User: How does a nanobody grip a surface where oily side chains, which favor burial, lie beside charged ones, which are costly to take out of water? The target is a DUF1828 domain-containing protein from Companilactobacillus sp.

Target sequence: MDNKEYFTFPFEVGPLNGVKLRSISDSGMTYISDEGKVVSKLVVSGISPTKIEECAAKFGVTFADQILSIKVNNSELKMGKDKILQTILILATSR

Starting nanobody: QVQLQESGGGLVQPGGSLRLSCAASGTSISSSLLGWYRQAPGKERELVASIFSSGFTIYAESVEGRFTISRDNVKNTLYLQMNSLKPEDTAMYYCRDFYENSWGQGTQVTVSS

A model of the two together, with the target as the first chain:
Amino acid sequence: MDNKEYFTFPFEVGPLNGVKLRSISDSGMTYISDEGKVVSKLVVSGISPTKIEECAAKFGVTFADQILSIKVNNSELKMGKDKILQTILILATSR
Amino acid sequence: QVQLQESGGGLVQPGGSLRLSCAASGTSISSSLLGWYRQAPGKERELVASIFSSGFTIYAESVEGRFTISRDNVKNTLYLQMNSLKPEDTAMYYCRDFYENSWGQGTQVTVSS
Repeated sequence: MDNKEYFTFPFEVGPLNGVKLRSISDSGMTYISDEGKVVSKLVVSGISPTKIEECAAKFGVTFADQILSIKVNNSELKMGKDKILQTILILATSR
Repeated sequence: QVQLQESGGGLVQPGGSLRLSCAASGTSISSSLLGWYRQAPGKERELVASIFSSGFTIYAESVEGRFTISRDNVKNTLYLQMNSLKPEDTAMYYCRDFYENSWGQGTQVTVSS
């Protein structure tokens, strides 16, 4: 009955003081999003939106309206979490 | 059903070493985000090390340079090599699979002053 609404990774990584991602599950699909909060911190720290877009594309992560997100089948939930987290990690650790 | 079982804890003197193991079953760790947490009496559980599916590792400042997280995908086992142990490292140590949101039962590490 209950769904998981967020994933939290508490480590400080580059300009980030923890990462919190929201997930919404519906009809066998899950949408995972930073709600723009990670993107905002990356941009403020000097990471260009162009770099964010390029990195997201490499992992199949959507970057739109200053939000990082991915939509996956529930059977691929681990892969979805991994793709969006890897995108964030690479951006947070690059200059 | 995902199960994580820690082992390798014990009593050591300051400056000593221990290697913790976490055997996983019911899931493959090769594509997961894994970590070691610790909890000292009266304190909140804290993340001390994590390893990403890519092999990238992150450490808490308090353990950087002393602890090494690693995994063996064939044995489906996560490790924590702890060197130069200090009394403040005394805690119950737990492994976690972040993507499965699963925890082990813990193994006690005691560093006597």

Advisor: It has to cover the first kind while leaving the second water or polar partners. The structures here are computed, and every binding change reflects a model's assessment of the predicted interface, with nothing measured. Numbering is sequential along each chain, not an antibody scheme.

Initially, the binder's Leu33, Phe52 and Phe98, one from each CDR loop, gather around target Phe9. Binder Ser53, Ser54 and Tyr99 hydrogen-bond to a target helix carrying Asp82 and Gln86. Each step mutates the template, the best binder so far.

User: Could leucine 33 to tryptophan, with phenylalanine 56 to leucine, give the binder a tighter hold?

Advisor: No, the predicted hold is far looser, and the template stays. Leu33 in CDR1 rests on target Phe9, and Phe56 in CDR2 on target Leu89, but the variant cannot be placed reliably. Tryptophan may crowd the interface, or leucine may cover too little; the paired mutations leave that unresolved.

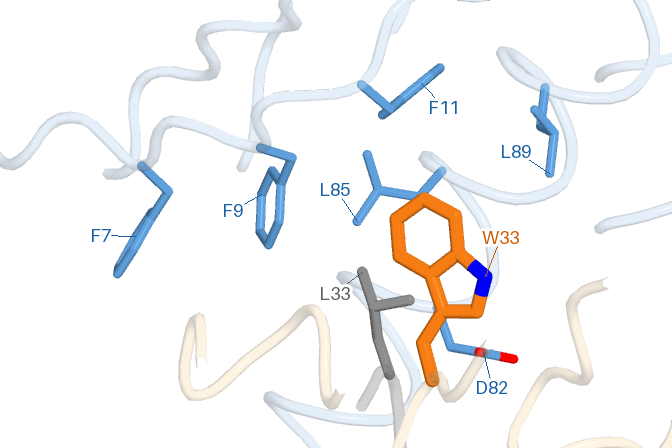
Leucine 33 to tryptophan near target Phe9, Phe11 and Leu85, with the old side chain gray, the new one orange and target residues blue. Each close-up shows one of several predicted models, with close polar atoms joined by dashes; the text goes by what most predictions agree on, which may be fewer bonds.

User: What does serine 54 to aspartate do to affinity?

Advisor: It raises predicted affinity, and this becomes the template. Both side chains hydrogen-bond from CDR2 to target Gln86, though a carboxylate may be the stronger acceptor. Nearby contacts rearrange too: binder Phe52 now lies against Gln86 and Ile58 against target Leu89, while Ser53 loses its bond to Gln86.

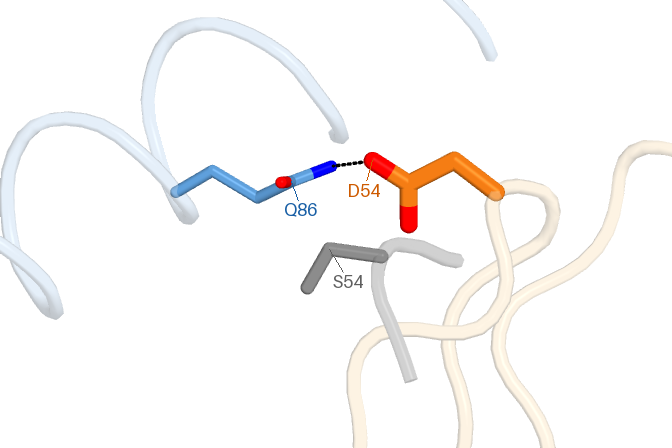
Serine 54 to aspartate beside target Gln86.

User: True or false: the tyrosine 99 to tryptophan variant binds less tightly than the template.

Advisor: True, far less tightly in the prediction, so Tyr99 stays. This CDR3 residue nestles among target Phe7, Lys78, Lys81 and Asp82 and hydrogen-bonds to Asp82. Tryptophan yields no dependable pose, perhaps because it is bulkier and lacks the hydroxyl.

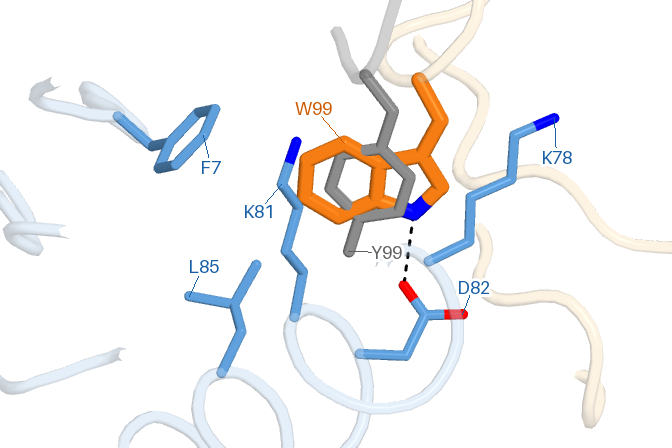
Tyrosine 99 to tryptophan among target Phe7, Lys78, Lys81 and Asp82.

User: In simple terms, what does serine 31 to glutamine do to affinity?

Advisor: It leaves predicted affinity about the same, and the template stands. Ser31 in CDR1 only grazes target Lys78 and Asp82, and glutamine merely brushes Lys78. The longer side chain apparently finds little to hold.

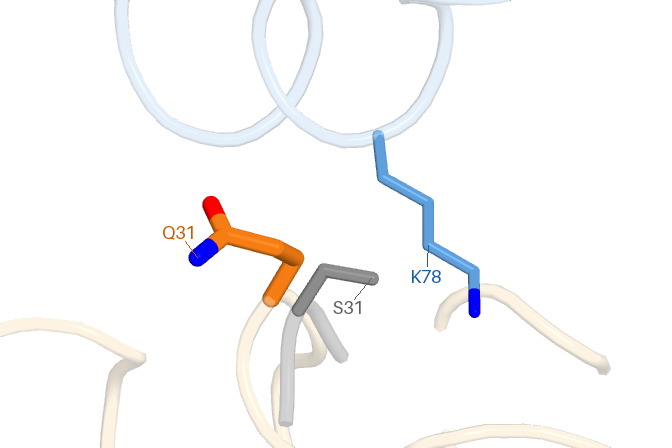
Serine 31 to glutamine near target Lys78.

User: Could arginine 96 to tyrosine tighten the hold?

Advisor: Yes, the modelled hold is far tighter, making this the template. Arg96 in CDR3 has no stable partner, whereas tyrosine lies against target Pro10, and the binder shifts. Its Leu33 moves from target Phe9 to Phe11, its framework Tyr37 hydrogen-bonds to the Pro10 backbone, and its Ser31 bonds to target Lys78. An aromatic face probably suits this nonpolar loop better than an unpaired charge.

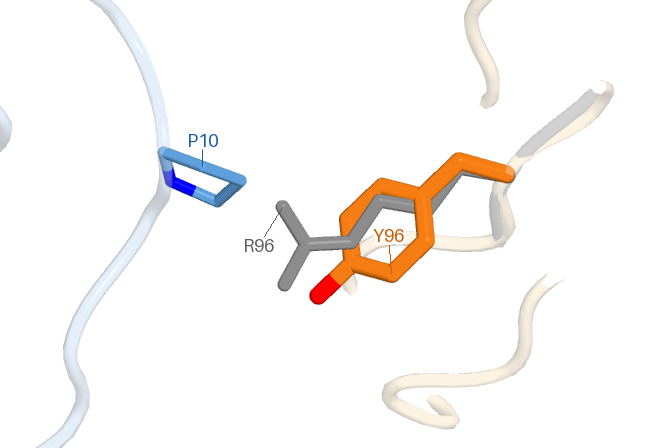
Arginine 96 to tyrosine beside target Pro10, with the old binder laid onto the new pose.

User: What do serine 31 to aspartate and isoleucine 58 to valine together do to affinity?

Advisor: They lower predicted affinity, so neither is kept. Asp31 replaces a hydrogen bond to target Lys78 with a salt bridge and some packing. In CDR2, Val58 touches target Leu89 just as isoleucine does. These contacts do not explain the decline.

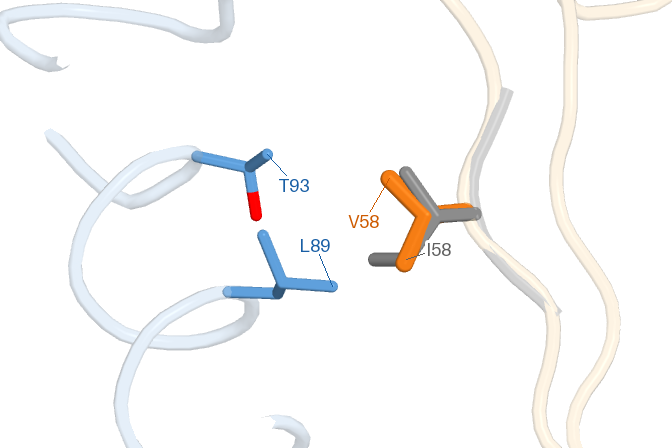
Isoleucine 58 to valine near target Leu89 and Thr93.

User: True or false: serine 31 to aspartate alone weakens binding.

Advisor: False; predicted binding is roughly equal, and the template is unchanged. The salt bridge to target Lys78 forms again, but may only repay the cost of drawing two charges from water. The previous loss therefore points to Val58, at least in that pairing.

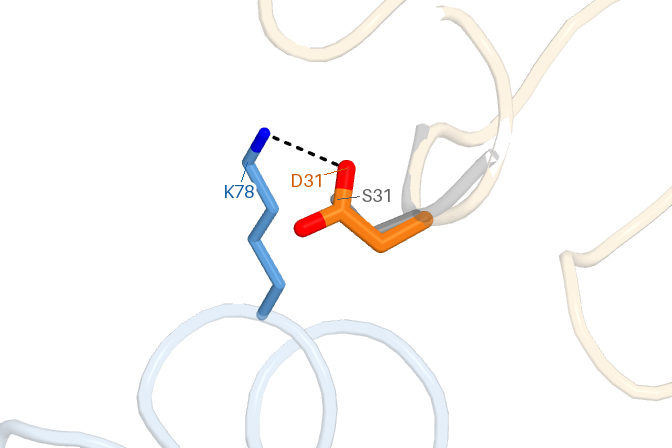
Serine 31 to aspartate beside target Lys78.

User: Put simply, how do isoleucine 58 to leucine and phenylalanine 98 to valine together affect affinity?

Advisor: They reduce predicted affinity sharply and are dropped. Leu58 keeps target Leu89 and adds Ile90. In CDR3, Phe98 spans target Phe9, Pro10 and Phe11, while valine touches Phe7 and Phe9 instead. Binder Tyr37 also loses its bond to the Pro10 backbone. Removing the ring is a plausible cause, though this step cannot separate the mutations.

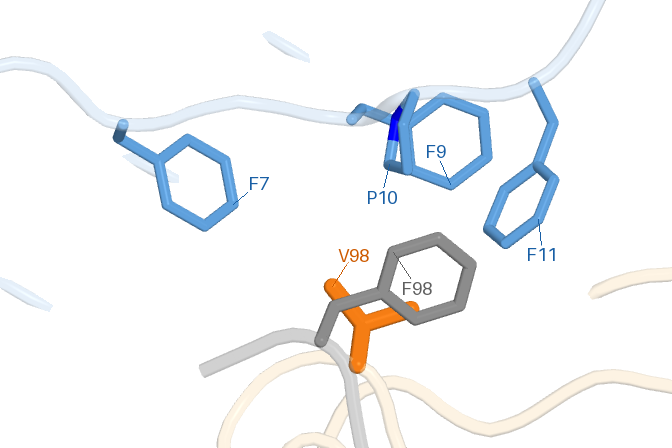
Phenylalanine 98 to valine near target Phe7, Phe9, Pro10 and Phe11.

User: Could phenylalanine 98 to leucine, by itself, give a tighter hold?

Advisor: No, a far looser one is predicted, so Phe98 remains. Like valine, leucine contacts target Phe7 and Phe9 but lets go of Pro10 and Phe11, and binder Tyr37 comes away from Pro10. Being oily seems insufficient here; a flat ring probably fits the loop better than a branched chain.

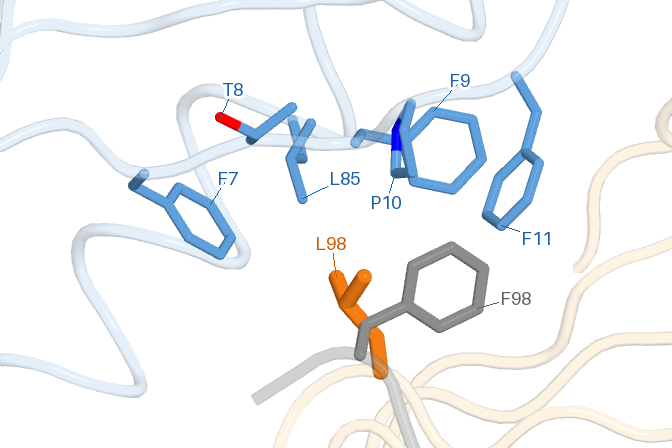
Phenylalanine 98 to leucine near target Phe7, Phe9, Pro10 and Phe11.

User: What does serine 31 to aspartate do to affinity when paired with serine 53 to alanine?

Advisor: The pair raises predicted affinity, and both enter the template. Asp31 again bridges to target Lys78. In CDR2, Ala53 gives up serine's hydrogen bond to target Asp82 and hardly meets it. Since Asp31 alone makes little difference, alanine seems responsible, possibly in concert with it. The contacts do not show why, but the lost bond is evidently dispensable here.

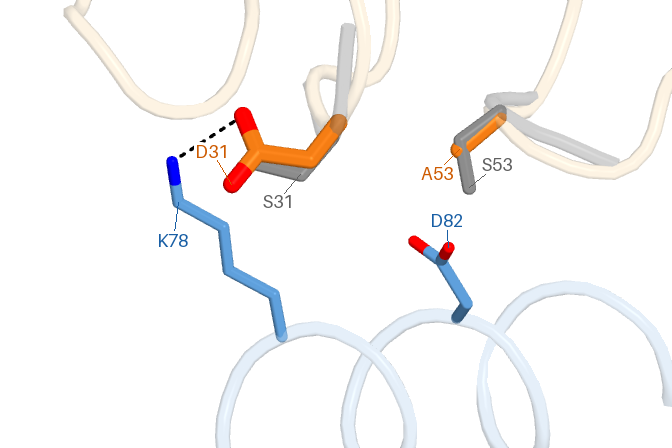
Serine 31 to aspartate and serine 53 to alanine, with target Lys78 and Asp82.

User: True or false: phenylalanine 98 to glutamine binds less tightly than this template.

Advisor: True, predicted binding is much weaker, and the mutation is discarded. Glutamine touches target Phe7 and hydrogen-bonds to the Thr8 backbone, abandoning Phe9, Pro10 and Phe11. Binder Leu33 also slips off Phe11. A polar bond apparently cannot replace the ring's broad nonpolar contact.

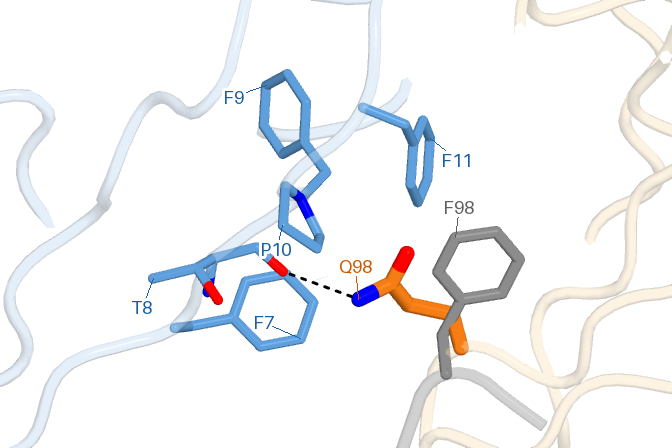
Phenylalanine 98 to glutamine along target Phe7 to Phe11.

User: And what does phenylalanine 98 to tyrosine do to affinity?

Advisor: Predicted affinity holds steady, so the template keeps phenylalanine. Tyrosine covers the same target residues, Phe9, Pro10 and Phe11, and its hydroxyl adds no bond. Alongside the other substitutions here, this suggests that the aromatic ring is what matters.

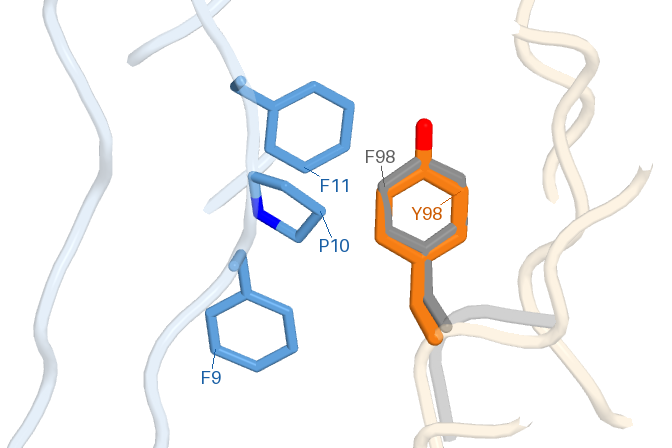
Phenylalanine 98 to tyrosine against target Phe9, Pro10 and Phe11.

User: Could aspartate 54 to tryptophan strengthen the hold?

Advisor: No, the computed hold is much looser, and Asp54 stays. In the current template it forms a salt bridge with target Lys83 as well as its hydrogen bond to Gln86. Tryptophan trades these for packing on Asp82 and Gln86, and binder Phe56 loses target Phe59. This polar stretch of helix seems to prefer a matching charge to bulk.

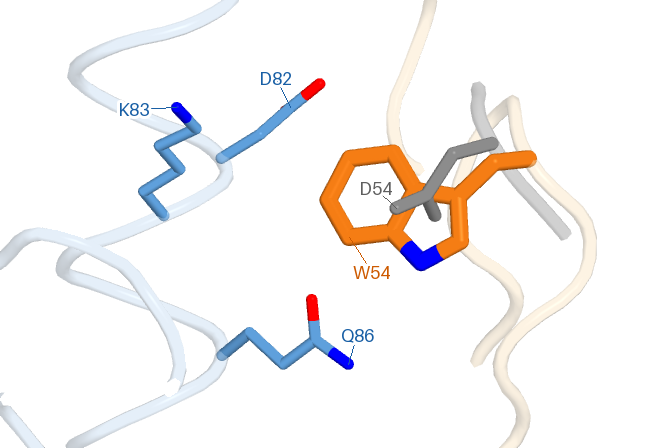
Aspartate 54 to tryptophan near target Asp82, Lys83 and Gln86.

User: What happens to affinity with phenylalanine 52 to serine plus alanine 53 to arginine?

Advisor: Predicted affinity falls steeply, and both are set aside. Phe52 in CDR2 lies along target Asp82, Leu85, Gln86 and Leu89, while Ala53 only skims Asp82. The variant has no reliable placement. Serine would uncover the leucines and arginine might crowd the helix, but neither effect is isolated.

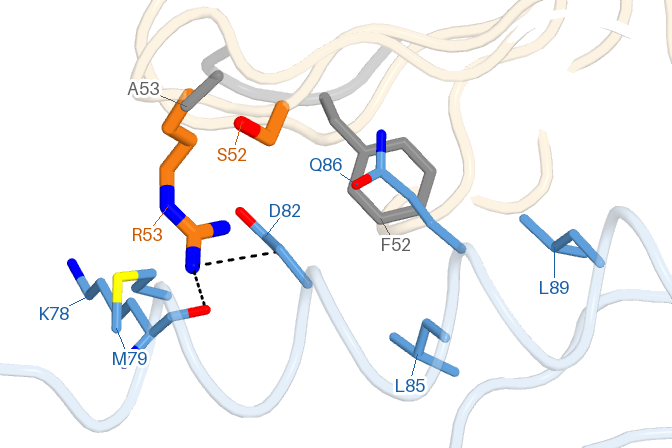
Phenylalanine 52 to serine and alanine 53 to arginine near target Asp82, Leu85, Gln86 and Leu89.

User: True or false: changing tyrosine 96 to arginine, its original identity, weakens binding.

Advisor: True, the predicted loss is large, so Tyr96 is retained. Arginine gives up target Pro10 without finding a lasting partner, and the pose shifts. Binder Leu33 returns from target Phe11 to Phe9, and Tyr37 loses its bond to the Pro10 backbone. Position 96 thus appears to govern how the whole binder sits.

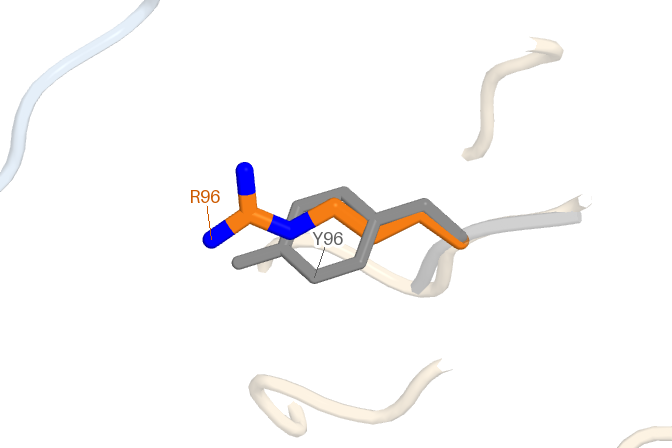
Tyrosine 96 to arginine, with the old binder laid onto the new pose and no target residue close enough to draw.

User: Simply put, what does isoleucine 58 to serine do to affinity?

Advisor: It leaves predicted affinity essentially alone, and the template stays. Serine still touches target Leu89. Binder Leu47 gains a backbone hydrogen bond with target Glu12, while Tyr99 loses its bond to the Asp82 backbone. Position 58 evidently need not be large or oily, so size alone cannot explain the earlier valine result.

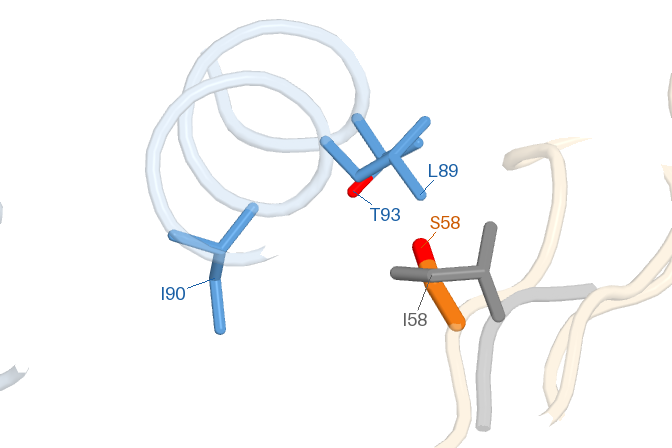
Isoleucine 58 to serine near target Leu89, Ile90 and Thr93.

User: Could phenylalanine 52 to valine give a tighter hold?

Advisor: No, the expected hold is far looser, so Phe52 stays. Its contacts from target Asp82 to Leu89 give way to an uncertain pose. Valine is hydrophobic, but probably too short to span the same turns of helix.

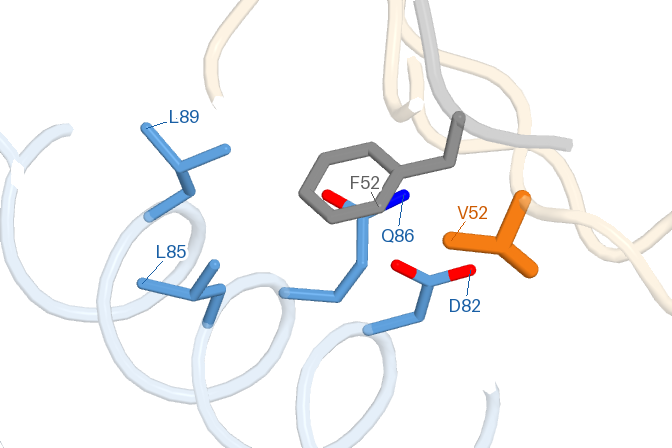
Phenylalanine 52 to valine near target Asp82, Leu85, Gln86 and Leu89.

User: What does phenylalanine 52 to tyrosine do to affinity?

Advisor: It greatly lowers predicted affinity and is not kept. Although the ring survives, the model finds no convincing pose. The spot against target Leu85 and Leu89 may offer neither room nor a partner for the hydroxyl that position 98 tolerates.

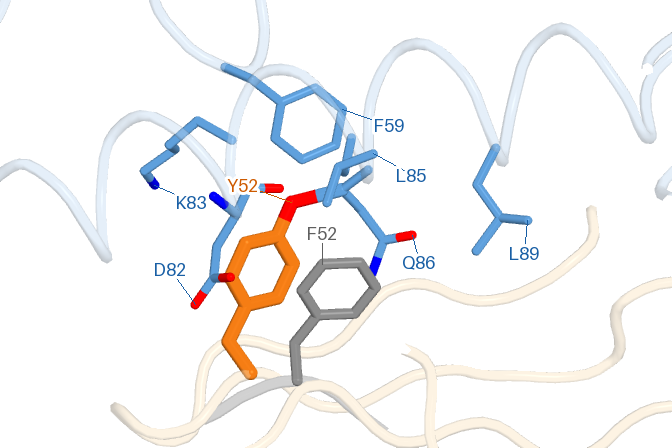
Phenylalanine 52 to tyrosine near target Asp82, Leu85, Gln86 and Leu89.

User: Which design comes out best overall?

Advisor: The template carrying serine 31 to aspartate, serine 53 to alanine, serine 54 to aspartate and arginine 96 to tyrosine. It is predicted to bind far better than the start, with a confidently modelled interface.

Final nanobody: QVQLQESGGGLVQPGGSLRLSCAASGTSISDSLLGWYRQAPGKERELVASIFADGFTIYAESVEGRFTISRDNVKNTLYLQMNSLKPEDTAMYYCYDFYENSWGQGTQVTVSS

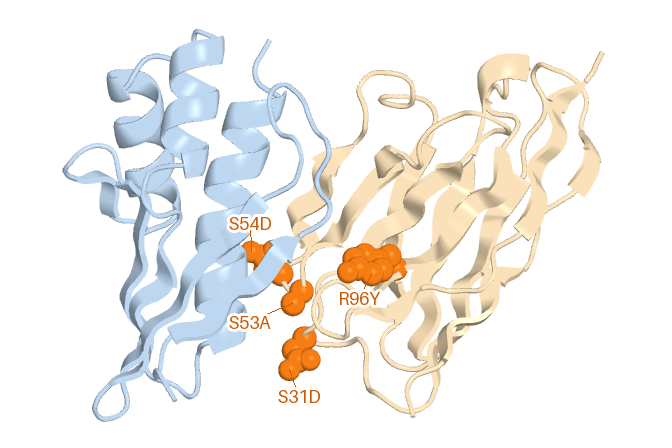
The whole final complex, with the target pale blue, the binder pale orange and side chains that differ from the start as orange spheres.

User: So what does this target want from a binder?

Advisor: The predictions favor aromatic cover for the target's Phe9, Pro10 and Phe11: tyrosine at binder position 96 and phenylalanine or tyrosine at 98, supported by Leu33, Tyr37 and Leu47. Along the target helix, they favor phenylalanine at 52 against Leu85 and Leu89, tyrosine at 99 bonding to Asp82, and aspartate at 54 facing Lys83 and Gln86. Alanine at 53 is favored alongside Asp31, whose salt bridge brings little alone. Positions 31 and 58 allow some variation, although valine at 58 fares worse when paired with Asp31.

They disfavor arginine at 96, nonaromatic replacements at 98, tryptophan at 54 or 99, and either shrinking Phe52 or giving it a hydroxyl. Overall, they favor closely fitted rings on the nonpolar patches and an acidic partner at the helix's polar edge.